The starting design is a 63-residue minibinder that rests its first and fourth helices against a bacterial HicB family antitoxin.

Target: MSSTTTNGIAQTHHKTSAKRKPEESLLVSNYNFTVVFTPAEEGGYTVTCPVLPGLVTEGDTLREAREMAREAITGYLEVLMKHGQPLPEKKSRVRTEQIEIKVMAAA

Starting binder: RRRRLLRIMAVLFRLGPEEARAAVDEIVEEDPGLRPFKEEMLRAIKSDDRAEAARLMRRIRRQ

Structure prediction before any mutation:
Amino acid sequence: MSSTTTNGIAQTHHKTSAKRKPEESLLVSNYNFTVVFTPAEEGGYTVTCPVLPGLVTEGDTLREAREMAREAITGYLEVLMKHGQPLPEKKSRVRTEQIEIKVMAAA
Amino acid sequence: RRRRLLRIMAVLFRLGPEEARAAVDEIVEEDPGLRPFKEEMLRAIKSDDRAEAARLMRRIRRQ
């Protein structure tokens, strides 16, 4: 029991030397996407992503919609990779701003 | 849970009409309970109406 402290590190070195780079699959890359959550009239949220044309999913709550966004984006990228299509940039160039407008209603 | 359906529908809008129909046929073959929704899936894809696609996904999930 007392002499086992060193073995874990040494064995880890053997496993990490597997330079076959399966992690070069793009699923291990850090991507950041701007995601839009639009409230649905029947409740919940519709999810879209500006830099991923055609991506759409939904959730009953904001929390669920975030989870579905992650799954939809992951699947979208997997399909792009499977078909040899170009991947988006890892950091989105989409900008969001809040612009206040005061409207004088004539009602 | 129909997570595979949701992932597939997320990308159907990038497909051409033949690929979209083939993908929808495959989805229905894996889950015949979706056959009543086939034409709605194809219409949403053809129209590029993401709000309609989301409403359809929600109806299917809430069944």

All structures and effects on binding described here come from computation, not from measurement.

On helix 1, binder Arg7 meets target Glu71, Val11 and Arg14 lie against target Tyr76, and Phe13 covers target Gly54 and Val56. Helix 4 also reaches Val56, while its Arg58, Arg61 and Arg62 form salt bridges with an acidic target patch of Glu42, Glu58, Asp60 and Glu64. Each round makes substitutions in the parent sequence, the best binder so far.

Q: What happens with glutamine in place of both Arg14 and Met57?

A: Computed binding goes down. In the parent, Arg14 touches target Tyr76 and Leu80, and Met57 touches target Val56. Glutamine may cover these hydrophobic residues less well, but the variant's placement is too uncertain to tell.

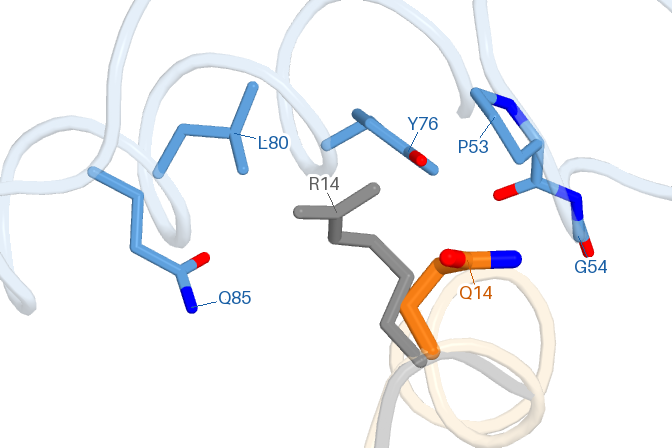
Glutamine (orange) in place of Arg14 (gray), overlaid on the parent's pose near target Tyr76 and Leu80 (blue). Here and below, any dashes link polar atoms that lie close in one sampled model; the text counts only contacts that most of the models share.

Q: What about isoleucine in place of Met9 and threonine in place of Arg58?

A: The variant is predicted to bind far worse, and has no reliable pose. Met9 makes no steady contact, whereas Arg58 bridges target Glu42 and Glu58 and hydrogen-bonds to target Thr46. Short, neutral threonine probably cannot sustain that network.

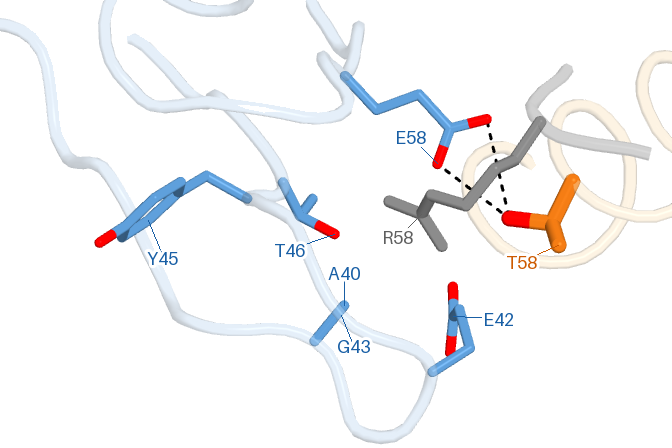
Threonine in place of Arg58, near target Glu42, Thr46 and Glu58.

Q: How does the binder fare with alanine in place of Arg3 and glutamate in place of Arg62?

A: It comes out far behind in the prediction. Arg3 only grazes target Glu71, but Arg62 pairs with target Asp60 and hydrogen-bonds to the target backbone at Glu42 and Gly43. Glutamate plausibly brings repulsion here, though the new contacts are unresolved.

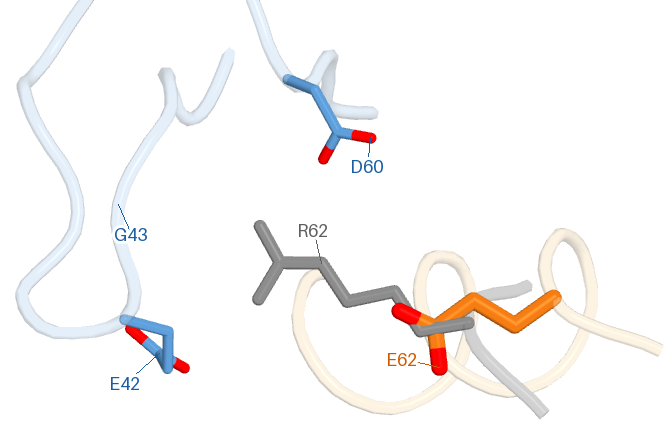
Glutamate in place of Arg62, near target Glu42, Gly43 and Asp60.

Q: What follows from isoleucine in place of Ala10 and tyrosine in place of Ala54?

A: Computed binding drops sharply, leaving no dependable pose. Ala10 lies close to target Val56 and Ala72, and Ala54 rests on target Thr46. One or both sites may lack room for a bulky side chain.

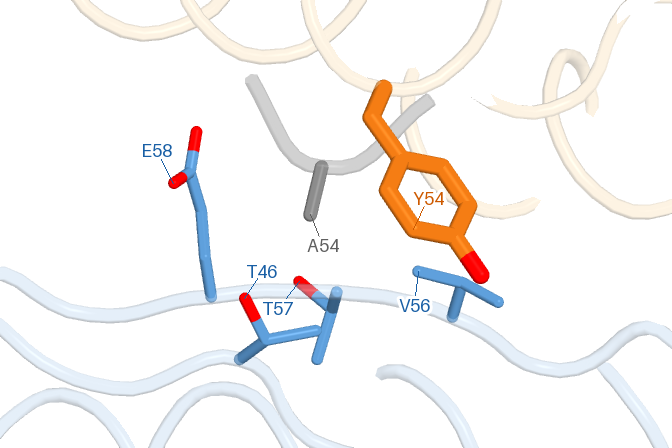
Tyrosine in place of Ala54, near target Thr46 and Val56.

Q: And phenylalanine in place of Arg50, with valine in place of Arg61?

A: Predicted binding is much worse, and the binder's position is unclear. Arg50 lies on target Gly54 and Val56, while Arg61 pairs with target Glu58, Asp60 and Glu64. Valine cannot make those salt bridges, a likely part of the cost.

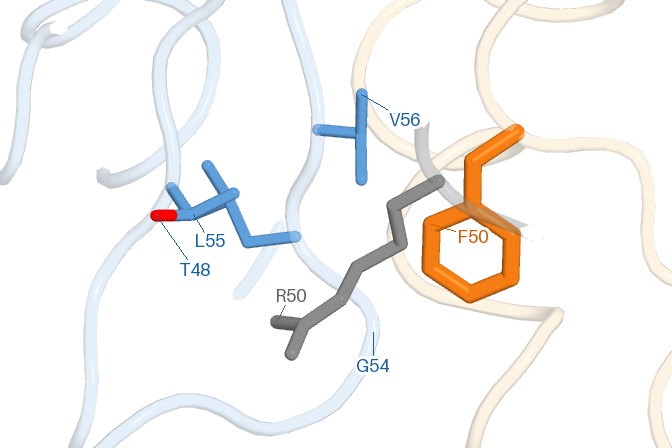
Phenylalanine in place of Arg50, near target Gly54 and Val56.

Q: What do tyrosine in place of Met9 and histidine in place of Arg55 do?

A: Computed binding stays about level, so the parent sequence stands. Position 9 still has no steady contact. His55 hydrogen-bonds to target Glu42, where arginine packed, while binder Arg14 loses its hydrogen bond to target Tyr76.

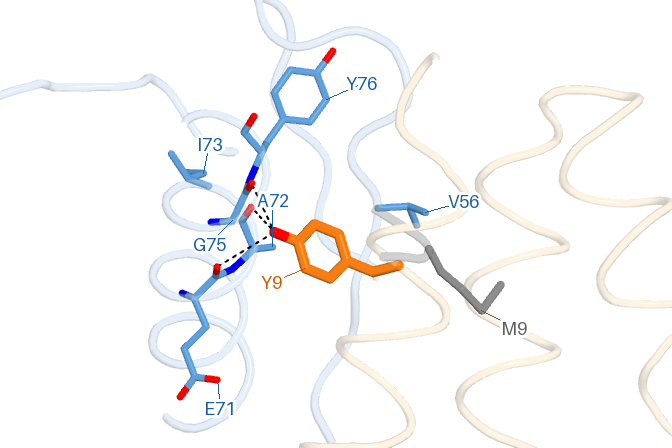
Tyrosine in place of Met9, with target Val56, Ala72 and Tyr76.

Q: What if glutamate goes in place of Arg3 and leucine in place of Arg62?

A: The design falls far behind in the prediction, with no settled pose. Leucine cannot reproduce the polar contacts of Arg62, and the new glutamate may repel target Glu71. Either could explain the loss.

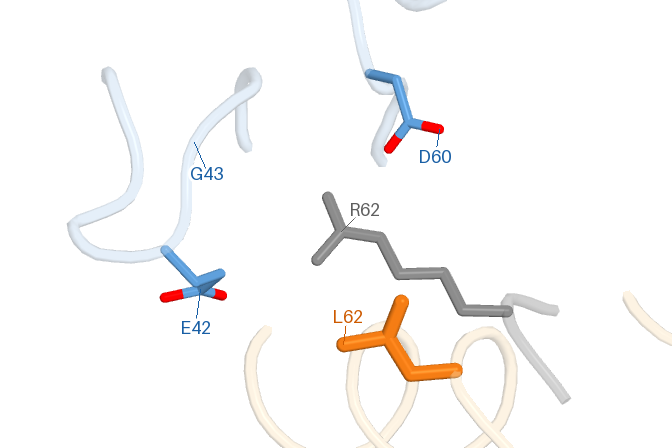
Leucine in place of Arg62, near target Glu42, Gly43 and Asp60.

Q: How about proline in place of Arg58 and lysine in place of Arg61?

A: Computed binding goes down steeply, and no trustworthy arrangement emerges. Lysine keeps the charge facing the acidic patch, but proline gives up the salt bridges of Arg58 and may also distort helix 4.

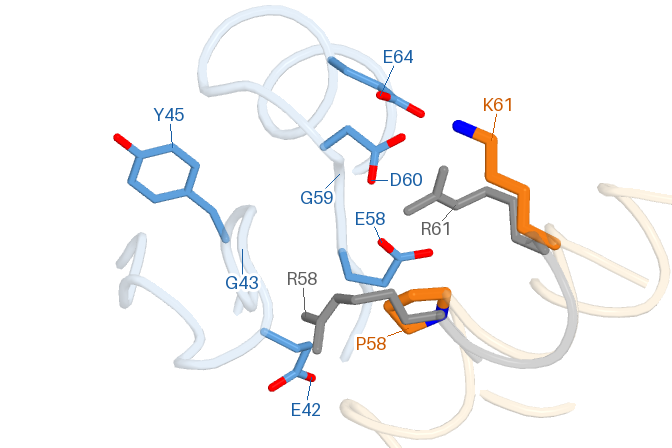
Proline in place of Arg58 and lysine in place of Arg61, overlaid on the parent's pose near target Glu42, Glu58 and Asp60.

Q: What comes of leucine in place of Phe13 and glutamate in place of Ala54?

A: This variant is predicted to bind far worse. It loses the ring over target Gly54 and Val56 and adds an acid near target Thr46 and Glu58. Crowding or repulsion is plausible, but the pose is too uncertain to confirm either.

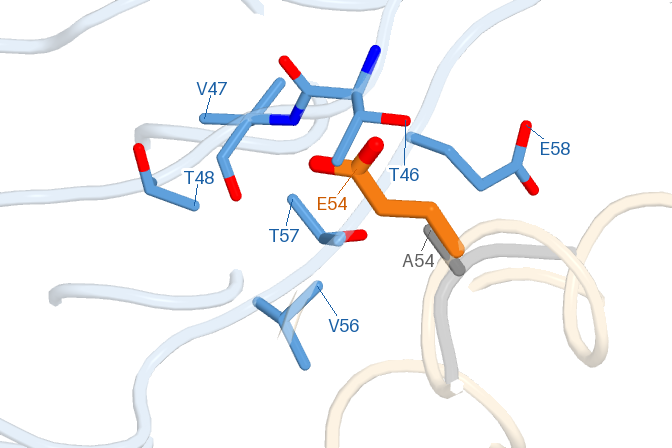
Glutamate in place of Ala54, overlaid on the parent's pose near target Thr46 and Glu58.

Q: And tyrosine in place of Arg7, with glutamate in place of Arg55?

A: The prediction puts it far behind and cannot place it reliably. The two arginines lie against target Glu71 and Glu42 respectively, so removing one charge and reversing the other probably suits this acidic surface poorly.

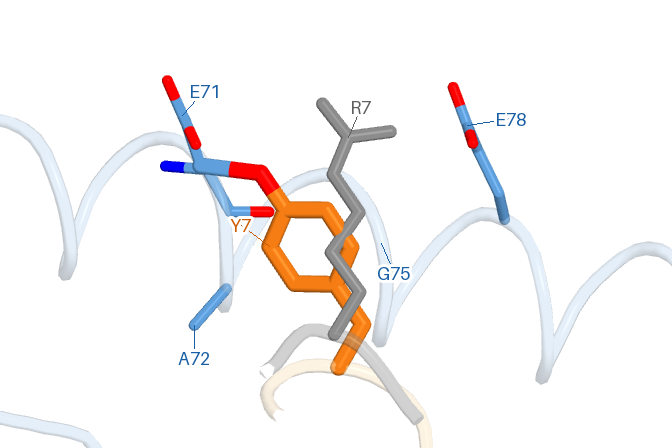
Tyrosine in place of Arg7, near target Glu71 and Gly75.

Q: What happens with serine in place of Arg1 and methionine in place of Arg14?

A: Computed binding goes up, and this becomes the parent sequence. Position 1 has no steady contact either way. Met14 gives up the hydrogen bond to target Tyr76 but still lies against Tyr76 and Leu80, and adds target Val79. A nonpolar side chain seems to suit this patch, consistent with the earlier setback involving glutamine.

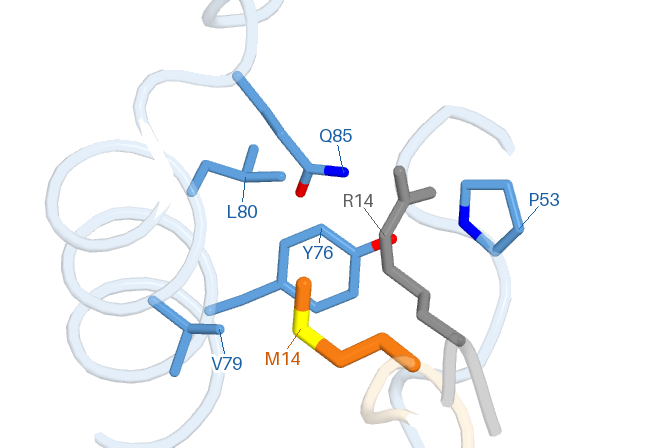
Methionine in place of Arg14, near target Tyr76, Val79 and Leu80.

Q: What do threonine in place of Glu19 and lysine in place of Arg62 do?

A: The variant is predicted to bind worse. Neither residue at position 19 makes steady contact. Lys62 keeps the salt bridge to target Asp60 but loses the backbone hydrogen bonds, suggesting that charge alone is insufficient. Binder Arg58 also trades its hydrogen bond to target Thr46 for a salt bridge with Asp60.

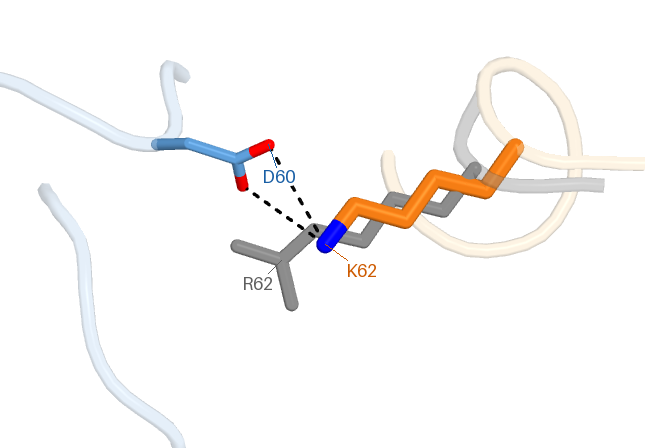
Lysine in place of Arg62 beside target Asp60, with the parent overlaid on the variant's pose.

Q: How about serine in place of Ala10 and glycine in place of Phe13?

A: The pair comes out far ahead in the prediction and is carried forward. Ser10 keeps alanine's backbone-to-backbone hydrogen bond with target Val56 but not its packing against target Ala72. Gly13 merely brushes target Gly54, and binder Arg50 gains contact with target Thr48. These contacts do not explain so large a gain.

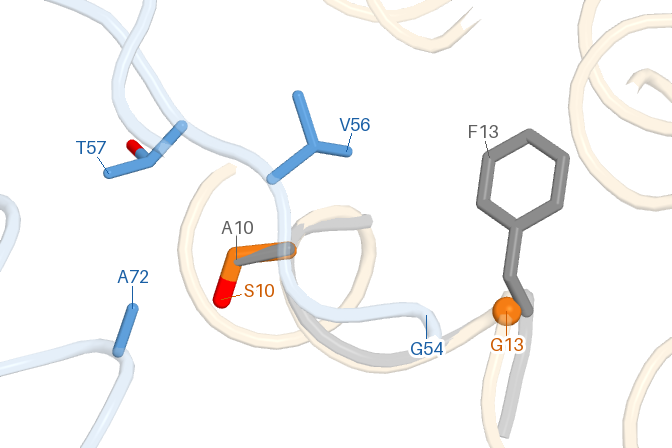
Serine in place of Ala10 and glycine in place of Phe13, near target Gly54, Val56 and Ala72.

Q: What follows from arginine in place of Ala22 and leucine in place of Met57?

A: Computed binding goes down. Position 22 makes no steady contact. Met57 rests on target Val56 and Thr57, which branched leucine only skims, perhaps fitting less well. Elsewhere, binder Glu19 loses a hydrogen bond that the parent now makes to target His83, while Arg58 gains one to the backbone of target Gly43.

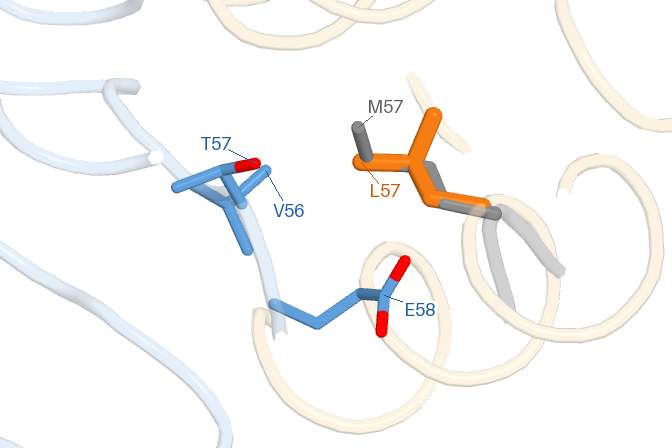
Leucine in place of Met57, near target Val56, Thr57 and Glu58.

Q: What if tryptophan goes in place of Glu19 and serine in place of Ala54?

A: Predicted binding is far worse, with no clear pose. The substitutions may disrupt the hydrogen bond from Glu19 to target His83, the fit of Ala54 against target Thr46, or both.

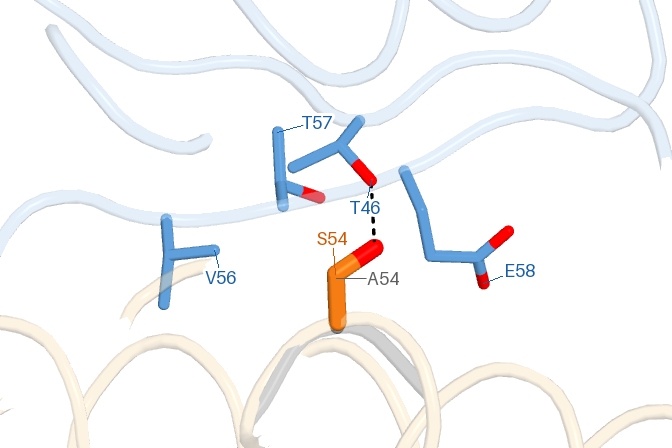
Serine in place of Ala54, near target Thr46 and Glu58.

Q: And lysine in place of Arg3, with tryptophan in place of Arg61?

A: Computed binding falls a long way, and the new contacts are uncertain. Arg3 now forms a salt bridge with target Glu71, which lysine could in principle keep. Tryptophan cannot replace the three salt bridges of Arg61, making it the likelier cause.

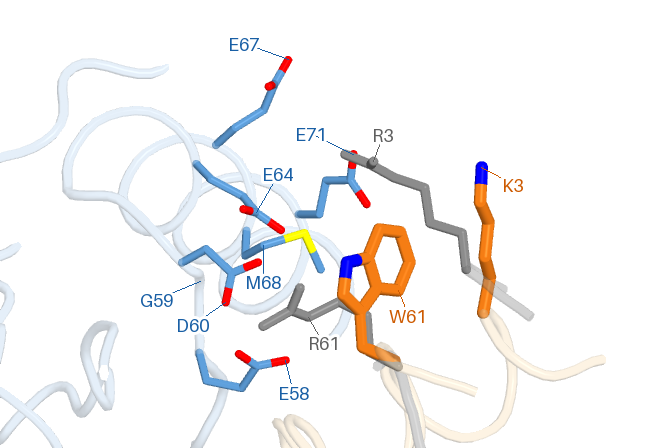
Tryptophan in place of Arg61 and lysine in place of Arg3, overlaid on the parent's pose near target Asp60, Glu64 and Glu71.

Q: What comes of alanine in place of Arg50 and glutamine in place of Met57?

A: The design is predicted to bind better, and both substitutions are kept. Ala50 still touches target Val56 but leaves target Thr48. Gln57 exchanges methionine's packing for a hydrogen bond to the Val56 backbone, plausibly satisfying an exposed polar group. Binder Ser10 gains contact with target Thr57, while Arg61 loses its bridge to target Glu64. Gln57 also featured in the first round's loss, so its partner substitution or surroundings probably matter.

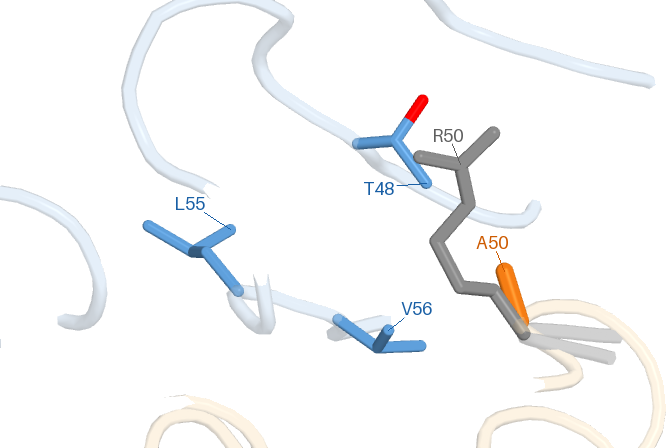
Alanine in place of Arg50, near target Thr48 and Val56.

The best design overall, far ahead of the start in the prediction, carries Ser1, Ser10, Gly13, Met14, Ala50 and Gln57: SRRRLLRIMSVLGMLGPEEARAAVDEIVEEDPGLRPFKEEMLRAIKSDDAAEAARLQRRIRRQ

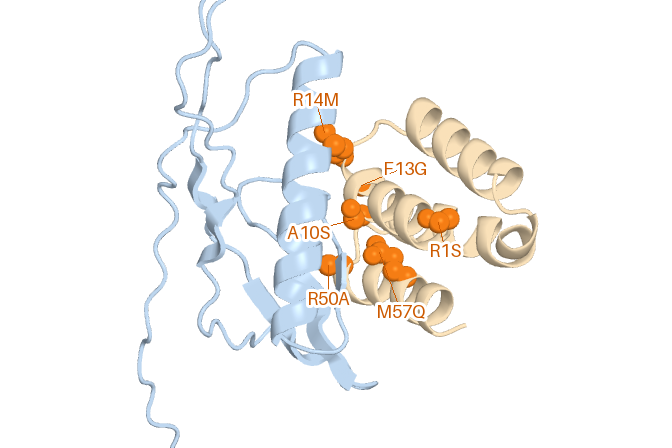
The final complex, with the target pale blue, the binder pale orange and side chains that differ from the start as orange spheres.

The predictions favor arginines at binder positions 58, 61 and 62, offering charge and hydrogen bonds to the target's acidic patch, with Arg3 and Arg7 facing target Glu71. They favor nonpolar Val11 and Met14 against the target helix around Tyr76, and the best design also links Glu19 to target His83. Around target Val56 and Thr46, they favor small side chains at binder positions 10, 13, 50 and 54, with Ser10 and Gln57 hydrogen-bonding to the Val56 backbone. Because substitutions come in pairs, each preference is an inference. The predictions argue against stripping or reversing positive charge opposite the target's acids, and against crowding binder positions 10 and 54.